Q: Start with the design itself. The target is a DUF2158 domain-containing protein from Snodgrassella, the binder a nanobody of 121 residues, both numbered sequentially along the chain shown rather than by an antibody scheme.
Target sequence: MNYPNGDEIRAGDILGLEGGMTGLVLCSFDSKDYLPEFDYEFWIDTCKTGIMVDTDVAGLIHYSEPNSNFKLLKRKSKNSLNTSVF
Starting nanobody: QVQLQESGGGLVQPGGSLRLSCAASGRNFRYAAMSWFRQAPGKEREFVATAGGSGGRTFYADSVQGRFTVSRDNAKNTVYLQMNSLKPEDTAVYYCAISAISAQSGPIAYWGQGTQVTVSS

Backbone model:
């Protein structure tokens, strides 16, 4: 799943959503990319594809389809930091 | 699979209070929302309250706002529902759930076995 500009959404992204809501991307099911302590094996059978987002006001939201409101607010650079930071 | 065990139900007089507990076992639910639903005889199951994952944010149905309080203890993997100012219409089986929202399909939930709450004089 991608942002409107075509960039891939990754676990650990802080994402802007409609109405000023924000969220932490816990998992991309499409790429099997997920944060430590996210229970991928529990959620994959129900969710199948897309992303799981821990939102600031609505709890966990699963998006199976791209949303034109998705905006990358923050990402750690892979080129400048080792993965142990996350 | 996840096992959710509710406790704390019982018989209480109108205006009284009860505290329900729901322990999750077998998995770490640090990020998952834990929710309460209820079902009265002959009615559809309805949402009551949610304790959000990492932020601890809470949400309530209008019918319980101001009377019920949801909380969680992440060290014990347990969610609580404090029910105050209970009314006969709160009589139901109360279910704990691990829940999320599908933006495309609506609510997702994994259910506990339920605990009976009866509010009667």
């Amino acid at each position: 799943m991608n942002y409107p500009n075509g960039d891939e959404i990754r676990a650990g992204d802080i994402l802007g959503l409609e109405g000023g809501m924000t969220g932490l991307v816990l998992c991309s099911f499409d790429s099997k990319d997920y944060l430590p302590e996210f229970d991928y094996e529990f959620w994959i059978d129900t969710c199948k594809t897309g992303i799981m987002v821990d939102t600031d006001v609505a709890g966990l939201i699963h998006y199976s389809e791209p949303n034109s409101n998705f905006k990358l607010l923050k990402r750690k650079s892979k080129n400048s930091l080792n993965t142990s930071v996350f | 699979q996840v096992q959710l065990q509710e406790s704390g139900g019982g018989l209480v007089q109108p205006g009284g209070s009860l505290r329900l507990s729901c322990a999750a076992s077998g998995r770490n639910f640090r990020y998952a929302a834990m929710s309460w639903f209820r079902q009265a005889p002959g009615k559809e199951r309805e949402f009551v309250a949610t304790a959000g994952g990492s932020g601890g944010r809470t949400f309530y149905a209008d019918s319980v706002q101001g009377r019920f309080t949801v909380s969680r203890d992440n060290a014990k993997n347990t969610v609580y529902l404090q029910m105050n100012s209970l009314k006969p219409e709160d009589t139901a089986v109360y279910y704990c759930a691990i829940s999320a929202i599908s933006a495309q399909s609506g609510p997702i939930a994994y259910w506990g076995q339920g605990t009976q709450v009866t509010v009667s004089s």
How does this parent sequence sit?

A: All three CDRs take part. In CDR1, the binder's Arg27 packs on the target's Asp39 and Phe42 and forms a salt bridge with Asp39, Arg30 pairs with Glu37, and Tyr31 packs on Leu26, Glu37 and Phe38. In CDR2, Ser54 and Arg57 hydrogen-bond around the target's Asp54 and Asp56. In CDR3, Ile98, Ala100 and Tyr110 cover Trp43, while the backbones of Ile101 and Ala103 bond to the target strand at Leu60 and His62. These structures, and every outcome below, come from a prediction model's view of the interface; no experiment has tested them.

Q: Take Gln104 in CDR3, whose side chain hydrogen-bonds to the target's Ser64 and packs on Ser64 and Glu65. What does Q104G do?

A: It is disfavored by the calculation, so the parent sequence stays. Gly104 makes no lasting contact with the target, and the binder's Arg27 also stops packing on Phe42. The likely reason is that glycine has no side chain with which to replace the polar contacts glutamine makes at Ser64.

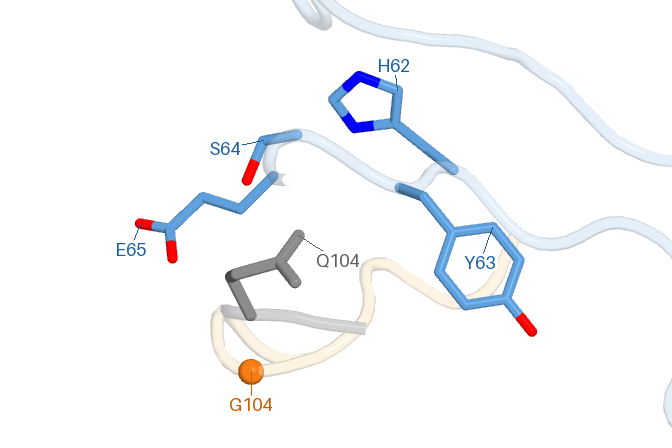
Close-up of Q104G beside the target's His62, Tyr63, Ser64 and Glu65, with the old side chain in gray, the new one in orange and the target's residues in blue. Throughout, dashed lines are the polar contacts of just the one model drawn; the description keeps to bonds found in a majority of the models.

Q: Now three at once, Y31I + S54E + S99P. Tyr31 is in CDR1, Ser54 in CDR2 beside the target's Asp54, and Ser99 in CDR3, lightly touching Trp43 and Leu60. How does this mutant fare?

A: Predicted affinity decreases sharply, and the parent sequence is kept. The model no longer places the binder with confidence, so there are no new contacts to read. One plausible contributor is Glu54, which would bring a negative charge to a spot where serine had bonded to the negatively charged Asp54. The three mutations were not separated, so the blame cannot be divided.

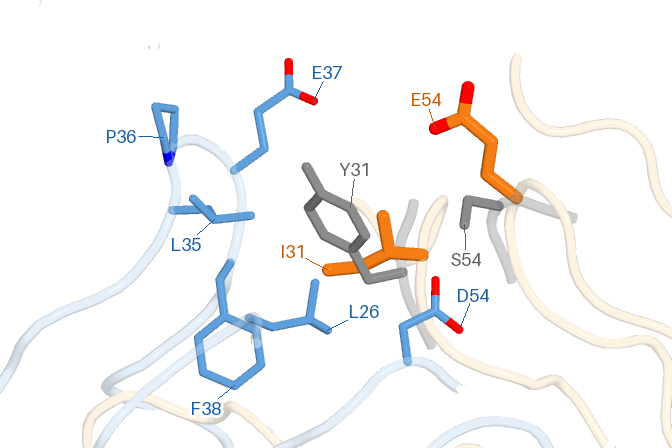
Close-up of Y31I and S54E, with the mutant laid onto the parent's pose, near the target's Leu35, Glu37, Phe38 and Asp54.

Q: What about R27S + I98V + S99T, which touches CDR1 once and CDR3 twice?

A: The calculation sees essentially no change, and the parent sequence carries on. Ser27 gives up the salt bridge and the packing on Phe42 but still hydrogen-bonds to the target's Asp39. Val98 packs on Trp43 as isoleucine did, and Thr99 touches the target as lightly as Ser99. The CDR2 hydrogen bonds from Ser54 and Arg57 disappear. Perhaps the small polar serine does enough at Asp39 to offset part of the lost charge, though the contacts do not fully account for the tie.

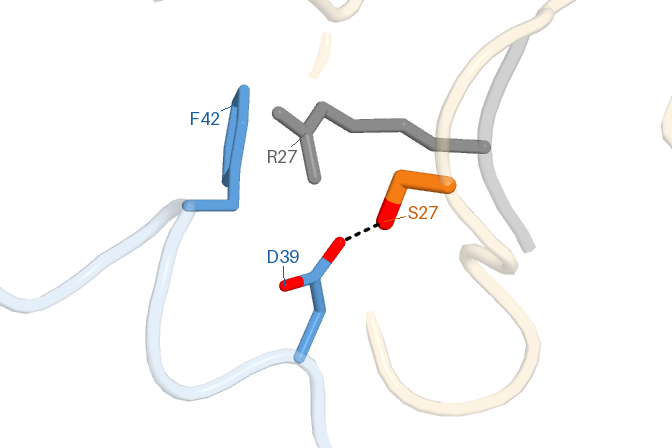
Close-up of R27S beside the target's Asp39 and Phe42.

Q: Consider I98L + A103V + Y110D, all in CDR3. Ile98 and Tyr110 cover the target's Trp43, Tyr110 also reaching Phe42 and Thr46, and Ala103 lies along the strand at His62 and Tyr63.

A: This mutant carries a large predicted loss, and nothing is carried forward. The model loses its confident placement of the binder. Y110D is a reasonable suspect, since it puts a charged side chain where an aromatic one had covered Phe42 and Trp43, but the other two mutations came with it and may share the cost.

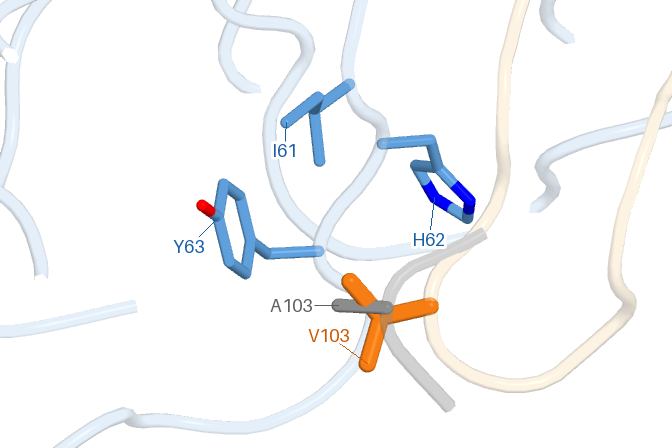
Close-up of A103V beside the target's Ile61, His62 and Tyr63.

Q: And A103F by itself, at that same CDR3 position against the strand?

A: It is strongly disfavored by the calculation, and here a single mutation accounts for the whole effect. The parent's Ala103 bonds through its backbone to the target's His62 and packs on Tyr63; with phenylalanine, no reliable pose remains. The inference is one of size: a large ring probably does not fit where a methyl group lies close to the strand. The parent sequence keeps its alanine.

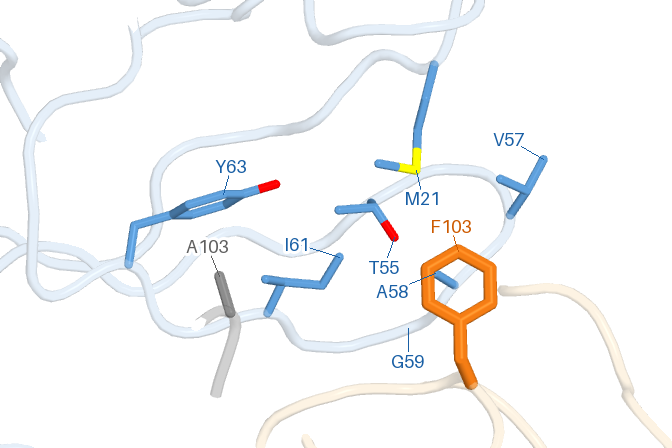
Close-up of A103F, with the mutant laid onto the parent's pose, near the target's Val57, Gly59, Ile61 and Tyr63.

Q: Next, A33V + F59K + S102Q, one mutation in each CDR. In the parent, Ala33 has no steady contact, Phe59 brushes the target's Val57, and Ser102 brushes His62.

A: Predicted affinity increases, and all three mutations enter the parent sequence. Val33 now packs on the target's Gly59, and Gln102 hydrogen-bonds to His62, while Lys59 makes no steady contact. There are losses too: the binder's Phe29 leaves Phe42, Gln104 no longer packs on Ser64, and Ile108 leaves Thr46. A longer polar side chain at 102 may explain the new bond to His62, but the gain belongs to the trio.

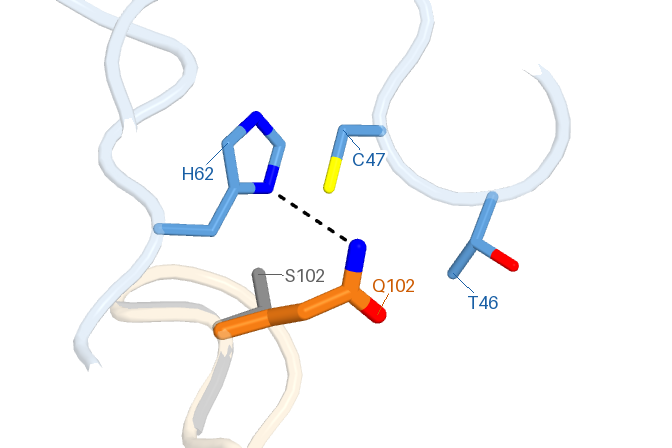
Close-up of S102Q beside the target's Thr46, Cys47 and His62.

Q: On that new parent, try R27H + N28R + S99T. Arg27 now shows no steady contact, and its CDR1 neighbor Asn28 packs on the target's Glu37.

A: This mutant is favored by the calculation and becomes the parent sequence. His27 packs on Asp39 and Phe42 and hydrogen-bonds to Asp39. Arg28 packs on both Glu37 and Asp39, with a backbone hydrogen bond to Asp39. In CDR2, Lys59 picks up a hydrogen bond to the backbone of Val57, while the binder's Arg30 loses its salt bridge with Glu37. A positive charge at 28 plausibly suits this acidic patch, though the three mutations are not separated.

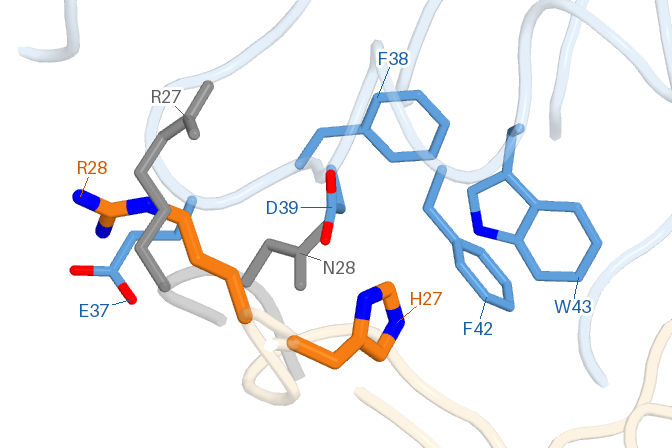
Close-up of R27H and N28R beside the target's Glu37, Asp39, Phe42 and Trp43.

Q: Y31M + I98W + I108L changes three nonpolar or aromatic contacts. Tyr31 packs on the target's Leu26, Leu35, Glu37 and Phe38, Ile98 on Phe42 and Trp43, and Ile108 lightly touches Trp43 and Thr46. What happens?

A: There is a large predicted loss, and the parent sequence stands. The binder has no dependable position in the model, so no replacement contacts can be described. Tryptophan is much bulkier than isoleucine and may crowd the surface at Phe42 and Trp43, but that remains a guess while three mutations move together.

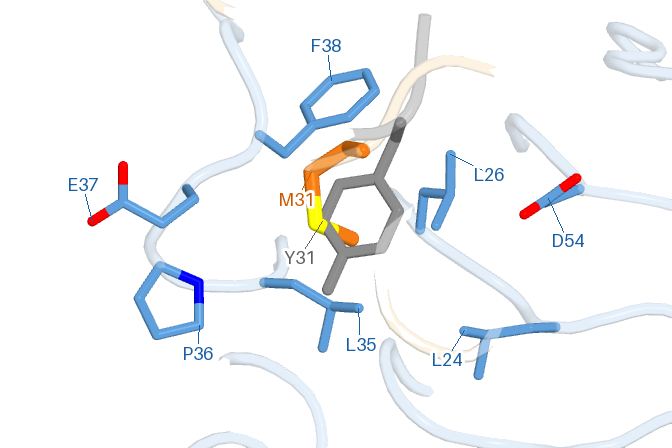
Close-up of Y31M beside the target's Leu26, Leu35, Glu37 and Phe38.

Q: Y31M returns with different partners in Y31M + S54K + I101F. Ile101 is the CDR3 residue whose backbone bonds to the target's Leu60 and His62. Does this combination do better than the parent?

A: No, it is disfavored by the calculation, and none of it is kept. Yet Met31 packs on the same four target residues as tyrosine, and Phe101 keeps the backbone bonds while adding packing on Ile61. Lys54 finds no steady contact, even with the acidic Asp54 nearby. Elsewhere, the binder's Arg28 leaves Glu37 and Ala100 leaves Leu60, while Arg30 regains its salt bridge. Those lost contacts may contribute, but they do not clearly explain the result.

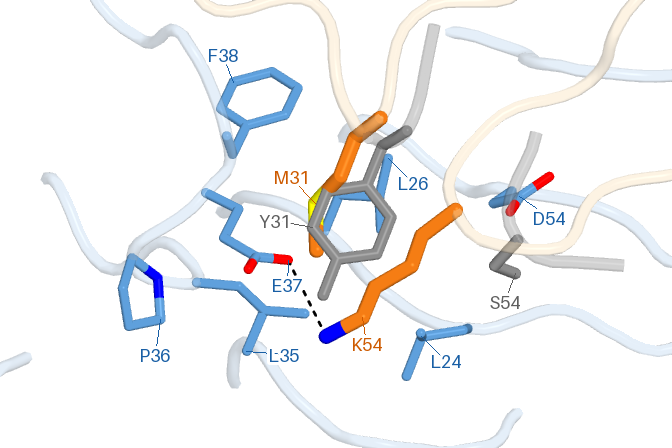
Close-up of Y31M and S54K beside the target's Leu35, Glu37, Phe38 and Asp54.

Q: H27R + Q102S + A103I puts arginine back at 27, serine back at 102, and a larger nonpolar side chain at 103. Where does that land?

A: It brings a predicted loss, so the parent sequence is unchanged. On paper the contacts look healthy: Arg27 forms a salt bridge with the target's Asp39, Ser102 still bonds to His62, and Ile103 keeps its backbone bond to His62 and adds packing on Ile61. The binder's Arg28, however, loses its backbone bond to Asp39. Two neighboring arginines may repel each other, but the contact list alone does not settle the matter.

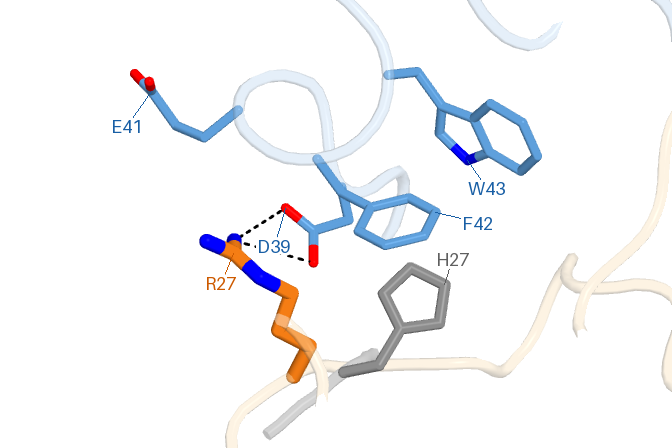
Close-up of H27R beside the target's Asp39, Phe42 and Trp43.

Q: What of R28T + T99S + Q102S, which takes the charge away from position 28?

A: Predicted affinity decreases by a large margin, and the parent sequence holds. Thr28 packs only on the target's Asp39, losing Glu37 and the backbone hydrogen bond. Ser102 just grazes His62, and the binder's His27 leaves Phe42. Losing arginine's positive charge beside Glu37 and Asp39 is a likely cause, though the mutant does not isolate it.

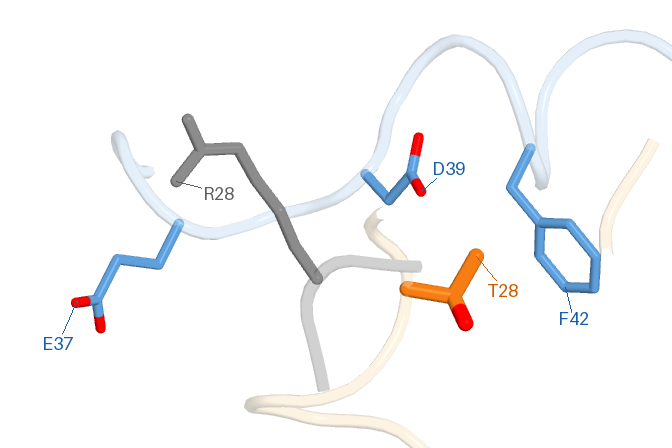
Close-up of R28T beside the target's Glu37, Asp39 and Phe42.

Q: Gly53 in CDR2 has no steady contact with the target. Does G53K, alone, make use of the space?

A: It makes a contact, but the calculation rates it level with the parent sequence, which is retained. Lys53 packs on the target's Asp54 and forms a salt bridge with it, as opposite charges would suggest. Perhaps the cost of ordering a long, flexible side chain cancels the benefit; the contacts themselves do not say.

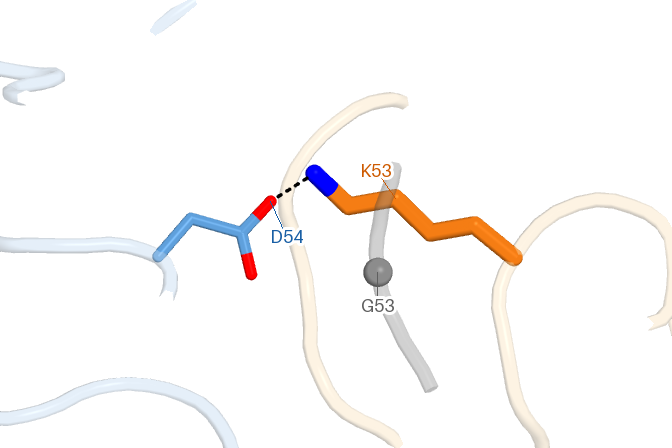
Close-up of G53K beside the target's Asp54, with the parent binder laid onto the mutant's pose.

Q: Back to CDR1 with H27Y alone. His27 packs on the target's Asp39 and Phe42 and hydrogen-bonds to Asp39. What does tyrosine do there?

A: It is favored by the calculation, and Tyr27 joins the parent sequence. The packing on Asp39 and Phe42 remains, the hydrogen bond moves from Asp39 to Trp43, and the binder's Ile108 now packs on Trp43 as well. A larger aromatic side chain with a polar hydroxyl probably suits this mixed aromatic and polar spot. As a single mutation, it earns the predicted gain outright.

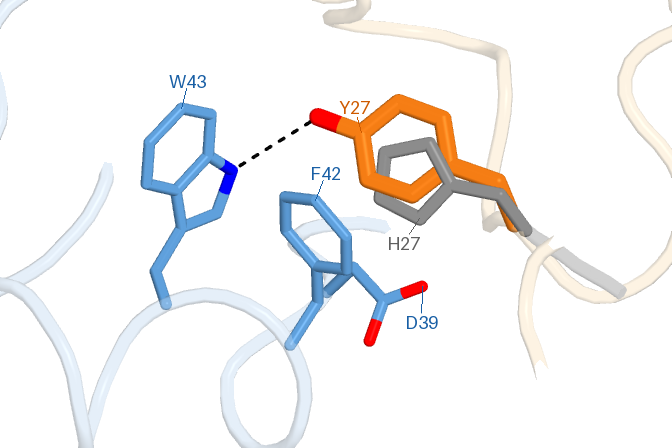
Close-up of H27Y beside the target's Asp39, Phe42 and Trp43.

Q: Then Y31H + I98L + T99E, with one mutation in CDR1 and two in CDR3. Tyr31 and Ile98 pack as before, and Thr99 lightly touches the target's Trp43 and Leu60.

A: The predicted loss is large, and the parent sequence is untouched. Again the model cannot settle on a pose. Glu99 would set a charge beside the nonpolar Trp43 and Leu60, a poor match in principle, but the changes at 31 and 98 could matter just as much.

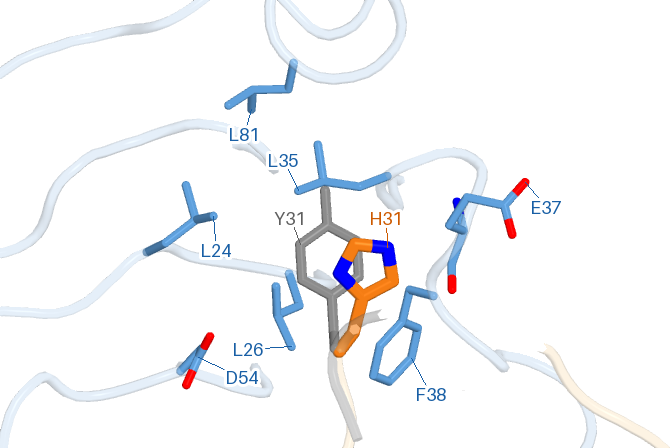
Close-up of Y31H, with the mutant laid onto the parent's pose, near the target's Leu26, Leu35, Glu37 and Phe38.

Q: Q102S has appeared only in company. What does it do on its own, given that Gln102 hydrogen-bonds to and packs on the target's His62?

A: Predicted affinity is about level, so the parent sequence keeps glutamine. Ser102 only skims His62, while the binder's Gln104 gains packing on Ser64. The shorter side chain probably explains the weaker contact, and the result suggests that the bond to His62 adds little by itself.

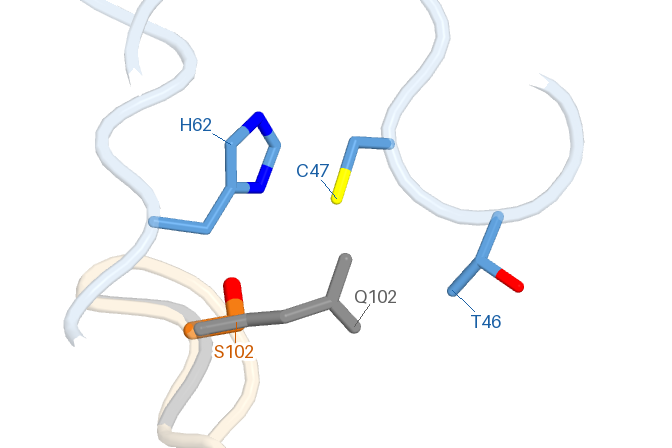
Close-up of Q102S beside the target's Thr46, Cys47 and His62.

Q: And R28K + Y31N + Q104Y? In this parent, Arg28 has a salt bridge with the target's Glu37 and a side-chain hydrogen bond to the backbone of Pro36, and Gln104 still bonds to Ser64.

A: It is heavily disfavored by the calculation, and the parent sequence remains. Lys28 keeps its backbone bond to Asp39 but loses the contacts with Pro36, Glu37 and Phe38. Asn31 retains only Glu37, and Tyr104 swaps Ser64 for a hydrogen bond to Asn67. Asparagine is smaller and more polar than tyrosine, which may explain the lost packing, but the three effects cannot be separated.

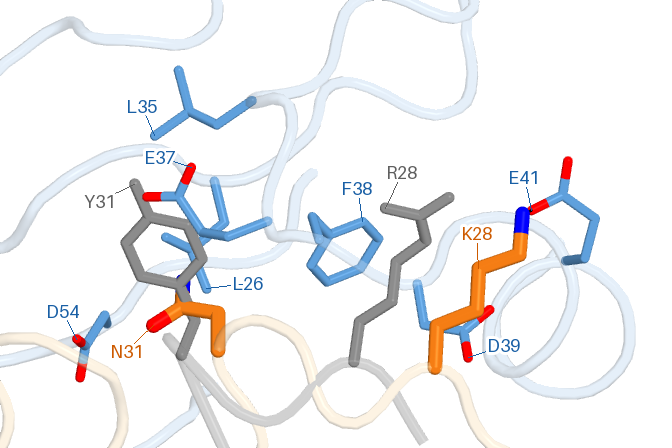
Close-up of R28K and Y31N beside the target's Leu35, Glu37, Phe38 and Asp39.

Q: Which sequence stands at the end, and how does it compare with the start?

A: It is the parent sequence that took in H27Y. Relative to the start it carries R27Y + N28R + A33V + F59K + S99T + S102Q, with a large predicted gain and a confidently modelled interface.
Final nanobody: QVQLQESGGGLVQPGGSLRLSCAASGYRFRYAVMSWFRQAPGKEREFVATAGGSGGRTKYADSVQGRFTVSRDNAKNTVYLQMNSLKPEDTAVYYCAITAIQAQSGPIAYWGQGTQVTVSS

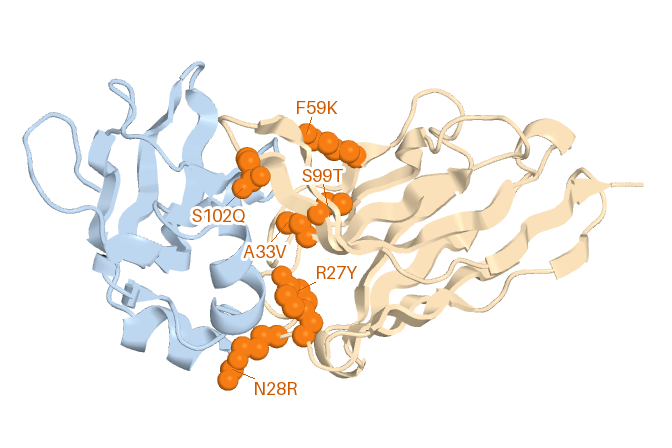
The whole final complex, with the target in pale blue, the binder in pale orange and the side chains that differ from the start shown as orange spheres.

Q: So what does this target want from a binder?

A: The predictions favor an aromatic side chain at 27, where tyrosine outranks histidine against the target's Asp39, Phe42 and Trp43. They favor arginine at 28, facing Glu37 and Asp39; threonine and lysine there appear only in losing mutants, always with other mutations. Tyrosine at 31 is the safest choice, since every mutant that replaces it loses, though never alone. At 98, isoleucine covers Phe42 and Trp43; valine is tolerated, while leucine and tryptophan occur only in losing combinations. Position 103 calls for a small side chain against the strand: phenylalanine alone is costly, and valine and isoleucine fare poorly in company. Position 104 needs a side chain that can bond to Ser64, as glutamine does. There is more freedom at 102, where serine and glutamine rank alike, and at 53, where an added salt bridge brings no predicted benefit. What to avoid, then, is bulk at 103, an empty position 104 and, more tentatively, negative charge near Asp54 or the loss of positive charge at 28. A new contact alone is no guarantee of a better prediction.